The target was 30S ribosomal protein S23 from an unclassified Mesotoga, possibly just one domain of it.

Target sequence: MSTSYKDLHVWQLSMDYVTEIYKLTRDFPDYEKYGLGSQLQRSAVSIPSNIAEGSGRQHRKEFIQFLYLARGSLLESLTQLAIANRLGYINDCSLESTENVGTKINMMINKLISSLKKPGL

The site was mostly helical, drawing on residues from Leu13 to Leu24 and from Asn85 to Lys104, with loop segments at Pro29 and from Gly88 to Asn91. The binder was an antibody Fv, which began without a reliably predicted pose on the target.

Starting sequences: VH: QVQLVQSGSELKKPGASVKVSCKASEYTFTSRSMNWVKQAPGQGFEWMGWINTYAGRPTYAQGFTGRFVFSLDTSVSTAYLQISSLKAEDTATYYCANLVTKGKAYWGQGTTVTVSS VL: DVVMTQTPPSLPVNPGEPASISCRSSQSLPEEYAINGLHWYLQKPGQSPQLLIYKASNRASGVPDRFSGSGSGTDFTLKISWVEAEDVGVYFCSQDYLNPITFGGGTKLEIK

The predicted pose of the binder on its target:
């Protein structure tokens, strides 16, 4: 029953994004493991978590609400990535590659929201 | 187009120091990281680390955490590599580079440091 | 560290013939999300490296169509559909997916 969210491409891509975030934060200075590193990991994990939770709700409106939460978490993580790059924790190539995946997730979330907003009766 | 122009080759004795410069032009210096790469004679490339040109924070690869210092002078759009207590194994060509971003990569012409007694 | 194993180390080729160079990574380099950090460079004699292929299969600006890249995961290939005299030099792959950035050992392409 609840495994249907694992078939969503946006959930699958968000899981890959989380994996990437954990790889990047591994190289952060030790003093950031409880700071920016932890914050970035939490915001990234929230993306697929909200997608999965929303998919388990009975109403389209609830799913849409959780998709907006997932998108909010995505934007938070992208901001934290930009901060990490400015602080010198991740290089320009890593930032670009991760932002490209984030852009794909954003597009998928928006498309799913639009699909759910279509007038049902 | 981006240009990275390095200082001239150097002949040094063991125990001396060298400071290689890399002057950037044709782009906003603080918008791209500067990487340093070592190529020993007859060998492949070894990434030494990078410096974030916005924050000035260096990151060194393992093996380059002691005698090697990356620094900047943003007023003249220049990055520096300083190697102290030179050893024979430091004999190499050193490159500064903007590595791949948006399908482009730029390398300096290289600076050969020769350490000879 | 991601070890990049490049073969062959030397590649003598007659002008006009195809050439193929292999690069194998010790860890998978994901492709489907534009995170593939596998690149190919050419260092011509006496010159600094120049980018040929980025993200496994994309030609850099000004690179002739006879150069192509392919591969995914751990196995990557650079192909030259016909070799010209100006192609002489050392070819190497690099990965910038995980720190430290690492390079293949190089392939010296020579005209017979």

Binder residues carry H: or L: for the heavy or light chain, numbered sequentially along each, and unprefixed residues belong to the target. Each trial modified the best design so far, called the reference. Every structure and binding outcome here was computed, and none was measured.

## Trial 1: H:S33K

Carrying H:S33K, the binder was predicted to bind worse than the reference. A small hydroxyl side chain in CDR-H1 had become long and positively charged. Neither design had a dependable pose, so contacts could not explain the drop.

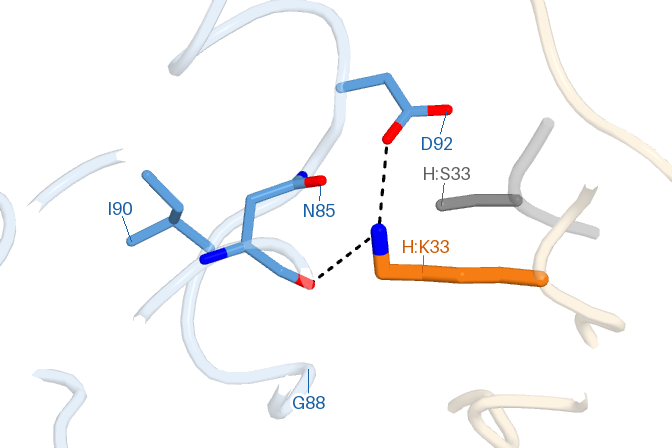
H:S33K near Asn85, Gly88, Ile90 and Asp92, with the old side chain gray, the new one orange and target residues blue. Each close-up shows one of several predicted models, with close polar atoms joined by dashes; the text counts only contacts that most of the models share.

## Trial 2: H:S33T/L:A34P/L:Y97I

Once H:S33T/L:A34P/L:Y97I was made, the binder was expected to grip the target more loosely than the reference. The mutations added a methyl group in CDR-H1, constrained the CDR-L1 backbone and removed an aromatic ring from CDR-L3. The pose remained uncertain, leaving no structural explanation, and the starting design was kept.

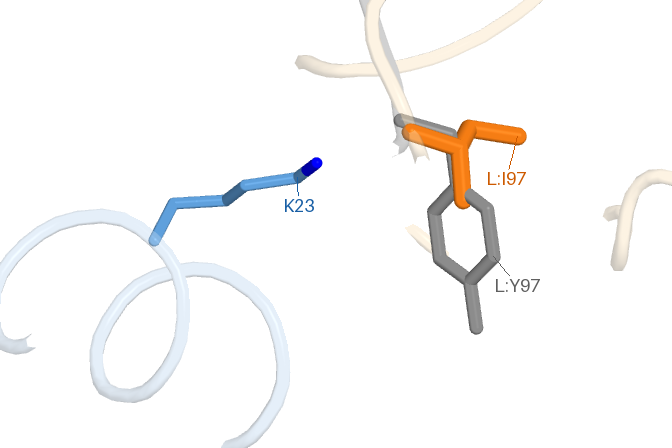
L:Y97I near Lys23, with the old binder laid onto the new pose.

## Trial 3: H:Y54W/L:Y33F/L:I35K

With H:Y54W/L:Y33F/L:I35K, the binder ranked above the reference in predicted binding, and it became the new reference.

A credible pose now emerged. H:Trp54 in CDR-H2 rested against Arg86, while L:Phe33 in CDR-L1 packed against Glu20, Ser97 and Val101. L:Lys35 made no lasting contact. Losing the tyrosine hydroxyl may have helped the L:Phe33 ring settle between the target's helices, but the three mutations could not be credited separately.

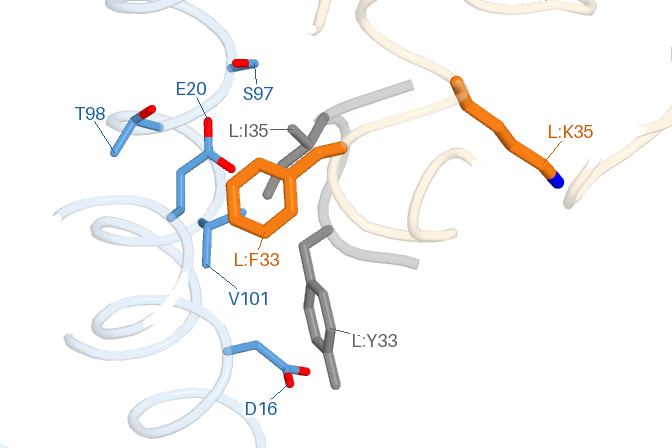
L:Y33F/L:I35K with Asp16, Glu20, Ser97, Thr98 and Val101, the old binder laid onto the new pose.

## Trial 4: H:S33Q/H:T59L/L:N99K

The H:S33Q/H:T59L/L:N99K variant showed reduced predicted binding, lost its defined pose and was dropped.

In the reference, H:Ser33 hydrogen-bonded to Asp92 through both backbone and side chain. H:Thr59 only grazed Gly88, and L:Asn99 lay at the edge of Asp27 and Asn91. Glutamine may have been too long to reproduce serine's close fit, although either accompanying mutation could have contributed.

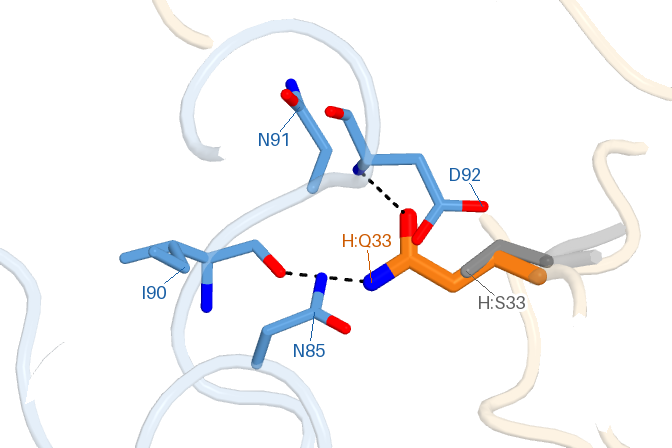
H:S33Q with Asn85, Ile90, Asn91 and Asp92.

## Trial 5: H:R32Y/L:K35L/L:D96A

Carrying H:R32Y/L:K35L/L:D96A, the binder was predicted to bind much like the reference, which stayed in place.

H:Tyr32 merely brushed Asp92, as the arginine had, and L:Leu35 was as uninvolved as the lysine. In CDR-L3, L:Asp96 had packed against Cys93, whereas the smaller alanine scarcely reached Cys93 and Asn91. Elsewhere, L:Phe33 gained contact with Thr98 and L:Glu32 lost contact with Leu13. The aspartate's charge therefore seemed dispensable, unless opposing effects had cancelled.

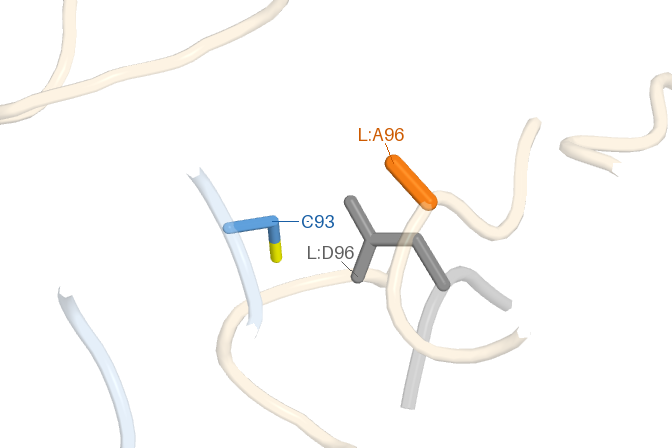
L:D96A beside Cys93.

## Trial 6: L:F33H/L:I101L

Once L:F33H/L:I101L was made, the modelled grip was looser than the reference's, and the variant was set aside.

No reliable pose survived. L:Ile101 had been only marginally in touch with Asn91, while L:Phe33 had packed against Glu20, Ser97 and Val101. That made histidine the likelier culprit, since its smaller, polar ring is costlier to bury against nonpolar atoms.

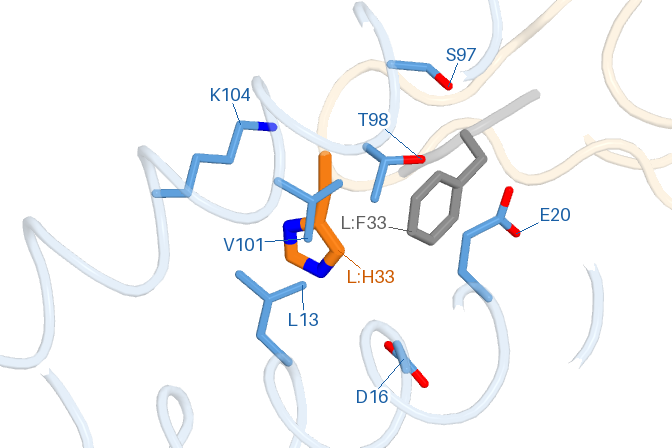
L:F33H with Leu13, Asp16, Glu20, Ser97, Thr98, Val101 and Lys104, the variant laid onto the earlier design's pose.

## Trial 7: L:L29R/L:D96L

With L:L29R/L:D96L, the binder ranked far above the reference in predicted binding and replaced it.

L:Leu29 in CDR-L1 had made no stable contact, but arginine there formed a salt bridge with Glu20. L:Leu96 kept the packing against Cys93, now with a nonpolar side chain that should suit cysteine better than a carboxylate. Nearby, L:Pro30 gained packing against Asp16 and L:Phe33 against Tyr17, while L:Tyr97 picked up Ser94 and lost its hydrogen bond to Glu20. Both the new charge pairing and the hydrophobic contact were plausible contributors, and neither was tested alone.

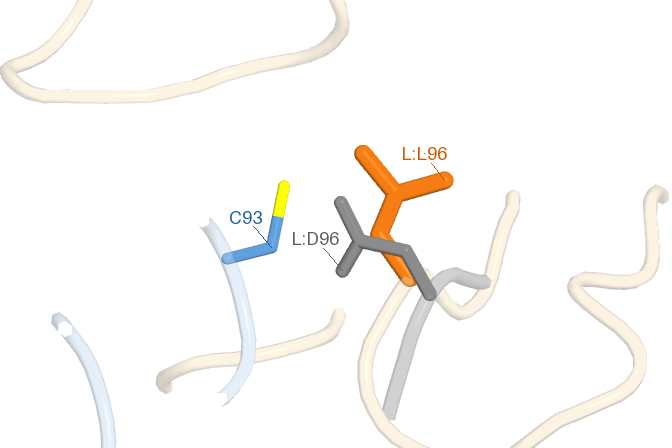
L:D96L beside Cys93.

## Trial 8: L:F33I/L:N36S

The L:F33I/L:N36S variant showed weaker computed binding and was not kept.

L:Phe33 had spread across Asp16, Tyr17, Glu20, Thr98 and Val101, whereas isoleucine reached only Glu20 and Val101. In the same loop, L:Ser36 retained the asparagine's packing against Ser97 and added a backbone hydrogen bond to it. The shrunken contact suggested that hydrophobicity alone could not replace a broad, flat ring.

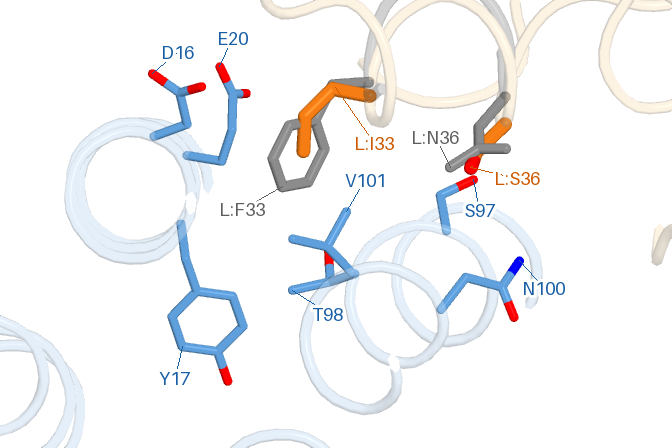
L:F33I/L:N36S with Asp16, Tyr17, Glu20, Ser97, Thr98, Asn100 and Val101.

## Trial 9: H:N52D/H:R57L

Carrying H:N52D/H:R57L, the binder was predicted to bind far worse than the reference, which was retained.

In CDR-H2, H:Asn52 had hydrogen-bonded to the Asn85 backbone and packed against Gly88. H:Arg57 had bonded to the Gly88 backbone and lain along Gly88 and Tyr89. The new aspartate instead touched Arg86, and the leucine Leu87. Hydrogen bonds gained elsewhere, including one from H:Thr59 to the Gly88 backbone, did not compensate. Neither new side chain would normally donate a hydrogen bond, so both may have been poor partners for exposed backbone carbonyls.

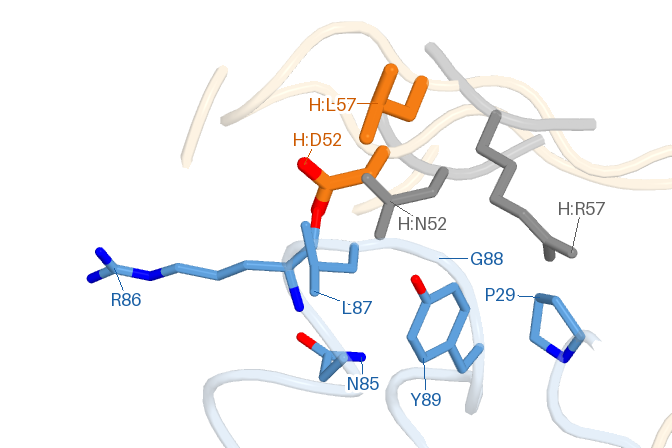
H:N52D/H:R57L with Pro29, Asn85, Arg86, Leu87, Gly88 and Tyr89.

## Trial 10: H:T59L/H:T101D/L:F33M

Once H:T59L/H:T101D/L:F33M was made, the binder was expected to hold the target far more loosely than the reference. The variant had no trustworthy pose and was discarded.

H:Thr101 in CDR-H3 had packed against Asp92 and Cys93, so aspartate there risked charge repulsion. Flexible methionine also replaced the well-packed L:Phe33 ring. H:Thr59 had only skimmed Gly88, but its share of the loss could not be separated.

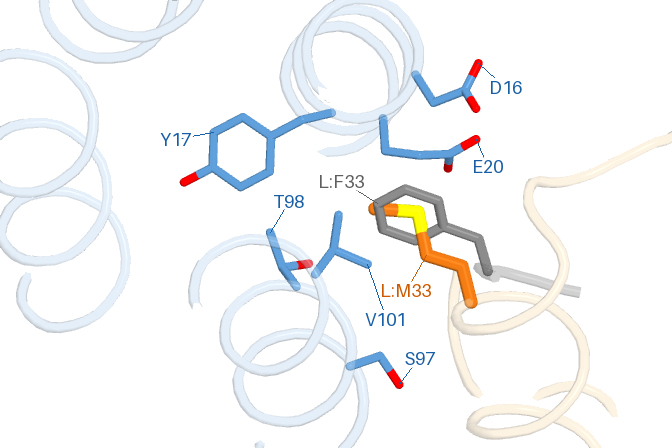
L:F33M with Asp16, Tyr17, Glu20, Ser97, Thr98 and Val101.

## Trial 11: H:S31R

With H:S31R, the binder ranked alongside the reference in predicted binding, and the serine stayed.

Both side chains at this CDR-H1 position had only a glancing contact with Asp92, and no salt bridge formed. A positive charge in the general vicinity of an acid was apparently not enough.

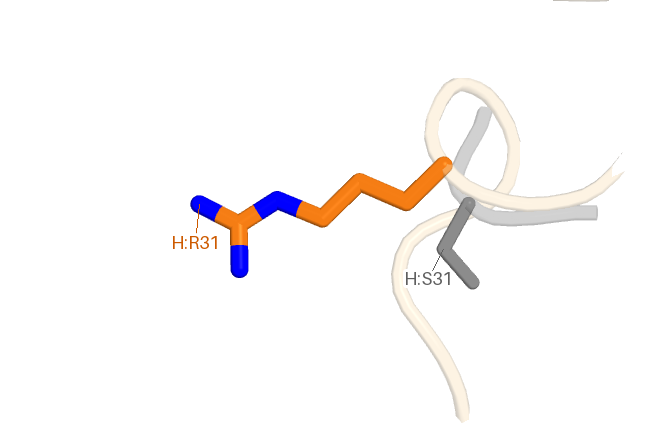
H:S31R, with no target residue close enough to be drawn.

## Trial 12: L:F33R/L:N36H

The L:F33R/L:N36H variant showed greatly reduced predicted binding, no longer had a clear pose and was rejected.

Arginine might seem a match for Asp16 and Glu20, but L:Phe33 had also covered Tyr17, Thr98 and Val101, where burying a charge would probably be costly. Histidine may additionally have disturbed the fit that L:Asn36 had against Ser97.

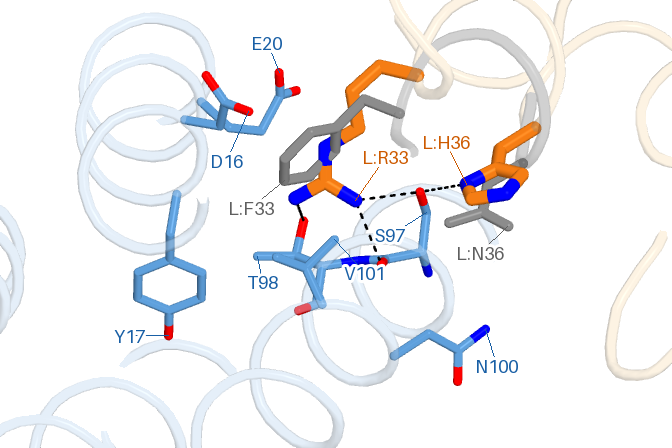
L:F33R/L:N36H with Asp16, Tyr17, Glu20, Ser97, Thr98, Asn100 and Val101.

## Trial 13: H:N52A

Carrying H:N52A, the binder was predicted to bind better than the reference and took its place.

Alanine gave up the hydrogen bond to the Asn85 backbone and most of the contact with Gly88. However, H:Trp54 now packed against Asn85 and supplied that bond itself, and H:Arg57 reached Pro29. H:Ala55 lost Leu87, and L:Tyr97 lost Ser94. The smaller residue may have made room for the tryptophan. This also suggested that trial 9 had suffered from the added charge or the loss of H:Arg57, more than from losing asparagine.

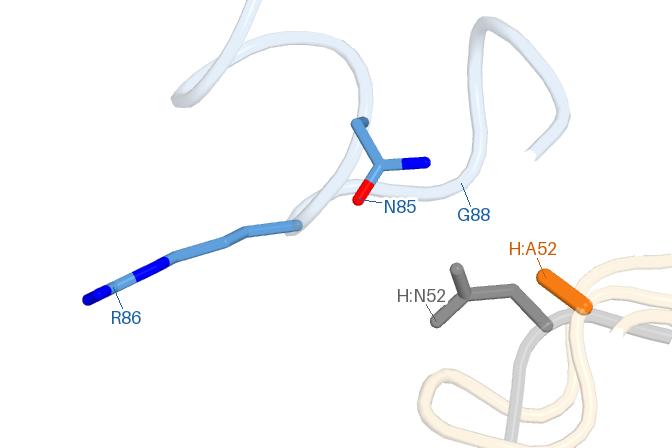
H:N52A with Asn85, Arg86 and Gly88.

## Trial 14: H:A52N/H:W54Y/L:P100K

Once H:A52N/H:W54Y/L:P100K was made, the binder was expected to grip more tightly than the reference, and all three mutations were kept.

H:Asn52 recovered its bond to the Asn85 backbone and its packing against Gly88, while H:Tyr54 touched only Arg86. H:Ser33 gained a bond to the Asp92 backbone, H:Ala55 regained Leu87 and H:Thr101 reached Glu96. An unfavorable approach between L:Arg29 and Lys23 disappeared, as did the contacts of H:Arg57 with Pro29 and L:Asn99 with Asp27.

Asparagine with tyrosine, and alanine with tryptophan, looked like alternative ways to satisfy the same backbone. L:Lys100 in CDR-L3 made no persistent contact, like the proline before it, but an indirect effect could not be excluded.

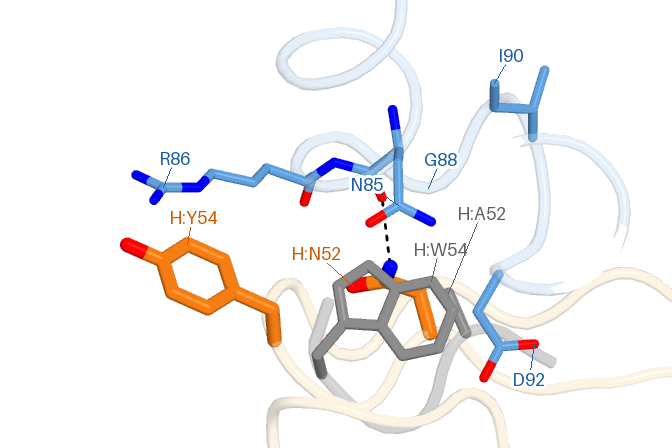
H:A52N/H:W54Y with Asn85, Arg86, Gly88, Ile90 and Asp92.

## The final design

Trial 14 gave the best design, with a confidently modelled interface and far better predicted binding than the start. Its heavy chain had returned to the original sequence, leaving L:L29R/L:Y33F/L:I35K/L:D96L/L:P100K as the net change.

Final sequences: VH: QVQLVQSGSELKKPGASVKVSCKASEYTFTSRSMNWVKQAPGQGFEWMGWINTYAGRPTYAQGFTGRFVFSLDTSVSTAYLQISSLKAEDTATYYCANLVTKGKAYWGQGTTVTVSS VL: DVVMTQTPPSLPVNPGEPASISCRSSQSRPEEFAKNGLHWYLQKPGQSPQLLIYKASNRASGVPDRFSGSGSGTDFTLKISWVEAEDVGVYFCSQLYLNKITFGGGTKLEIK

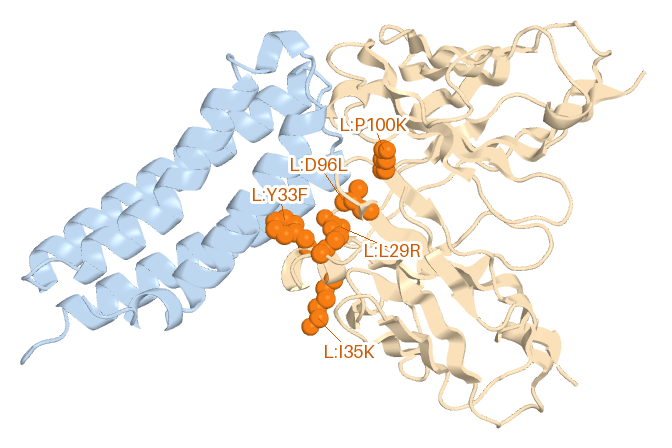
The final complex, with the target pale blue, the binder pale orange and side chains that differ from the start as orange spheres.

## What the target wanted

On the helices, the predictions favored a nonpolar aromatic ring at L:Phe33, against Tyr17, Glu20, Thr98 and Val101. Every variant that replaced it fared worse, though each carried other mutations too. The large step forward combined L:Arg29, a positive partner for Glu20, with hydrophobic L:Leu96 against Cys93.

Around the loop, the predictions favored small, polar H:Ser33 and uncharged H:Thr101 at Asp92, along with hydrogen-bond donors for the target's backbone: H:Arg57 at Gly88, and H:Asn52 or a suitably placed H:Trp54 at Asn85.

The final model also had salt bridges from H:Arg32 to Asp92, L:Glu32 to Lys104 and L:Lys55 to Glu96. L:Asn36 bonded to Ser97 and Asn100, L:Leu98 packed against Glu20, Lys23 and Leu24, and L:Asn99 bonded to Tyr89, Asn91 and Ser94. None of these positions was tested alone.

The predictions argued against giving up the L:Phe33 ring, enlarging H:Ser33, stripping CDR-H2 of its donors or placing an acid beside Asp92, and they showed no benefit from a charge that could not reach a partner.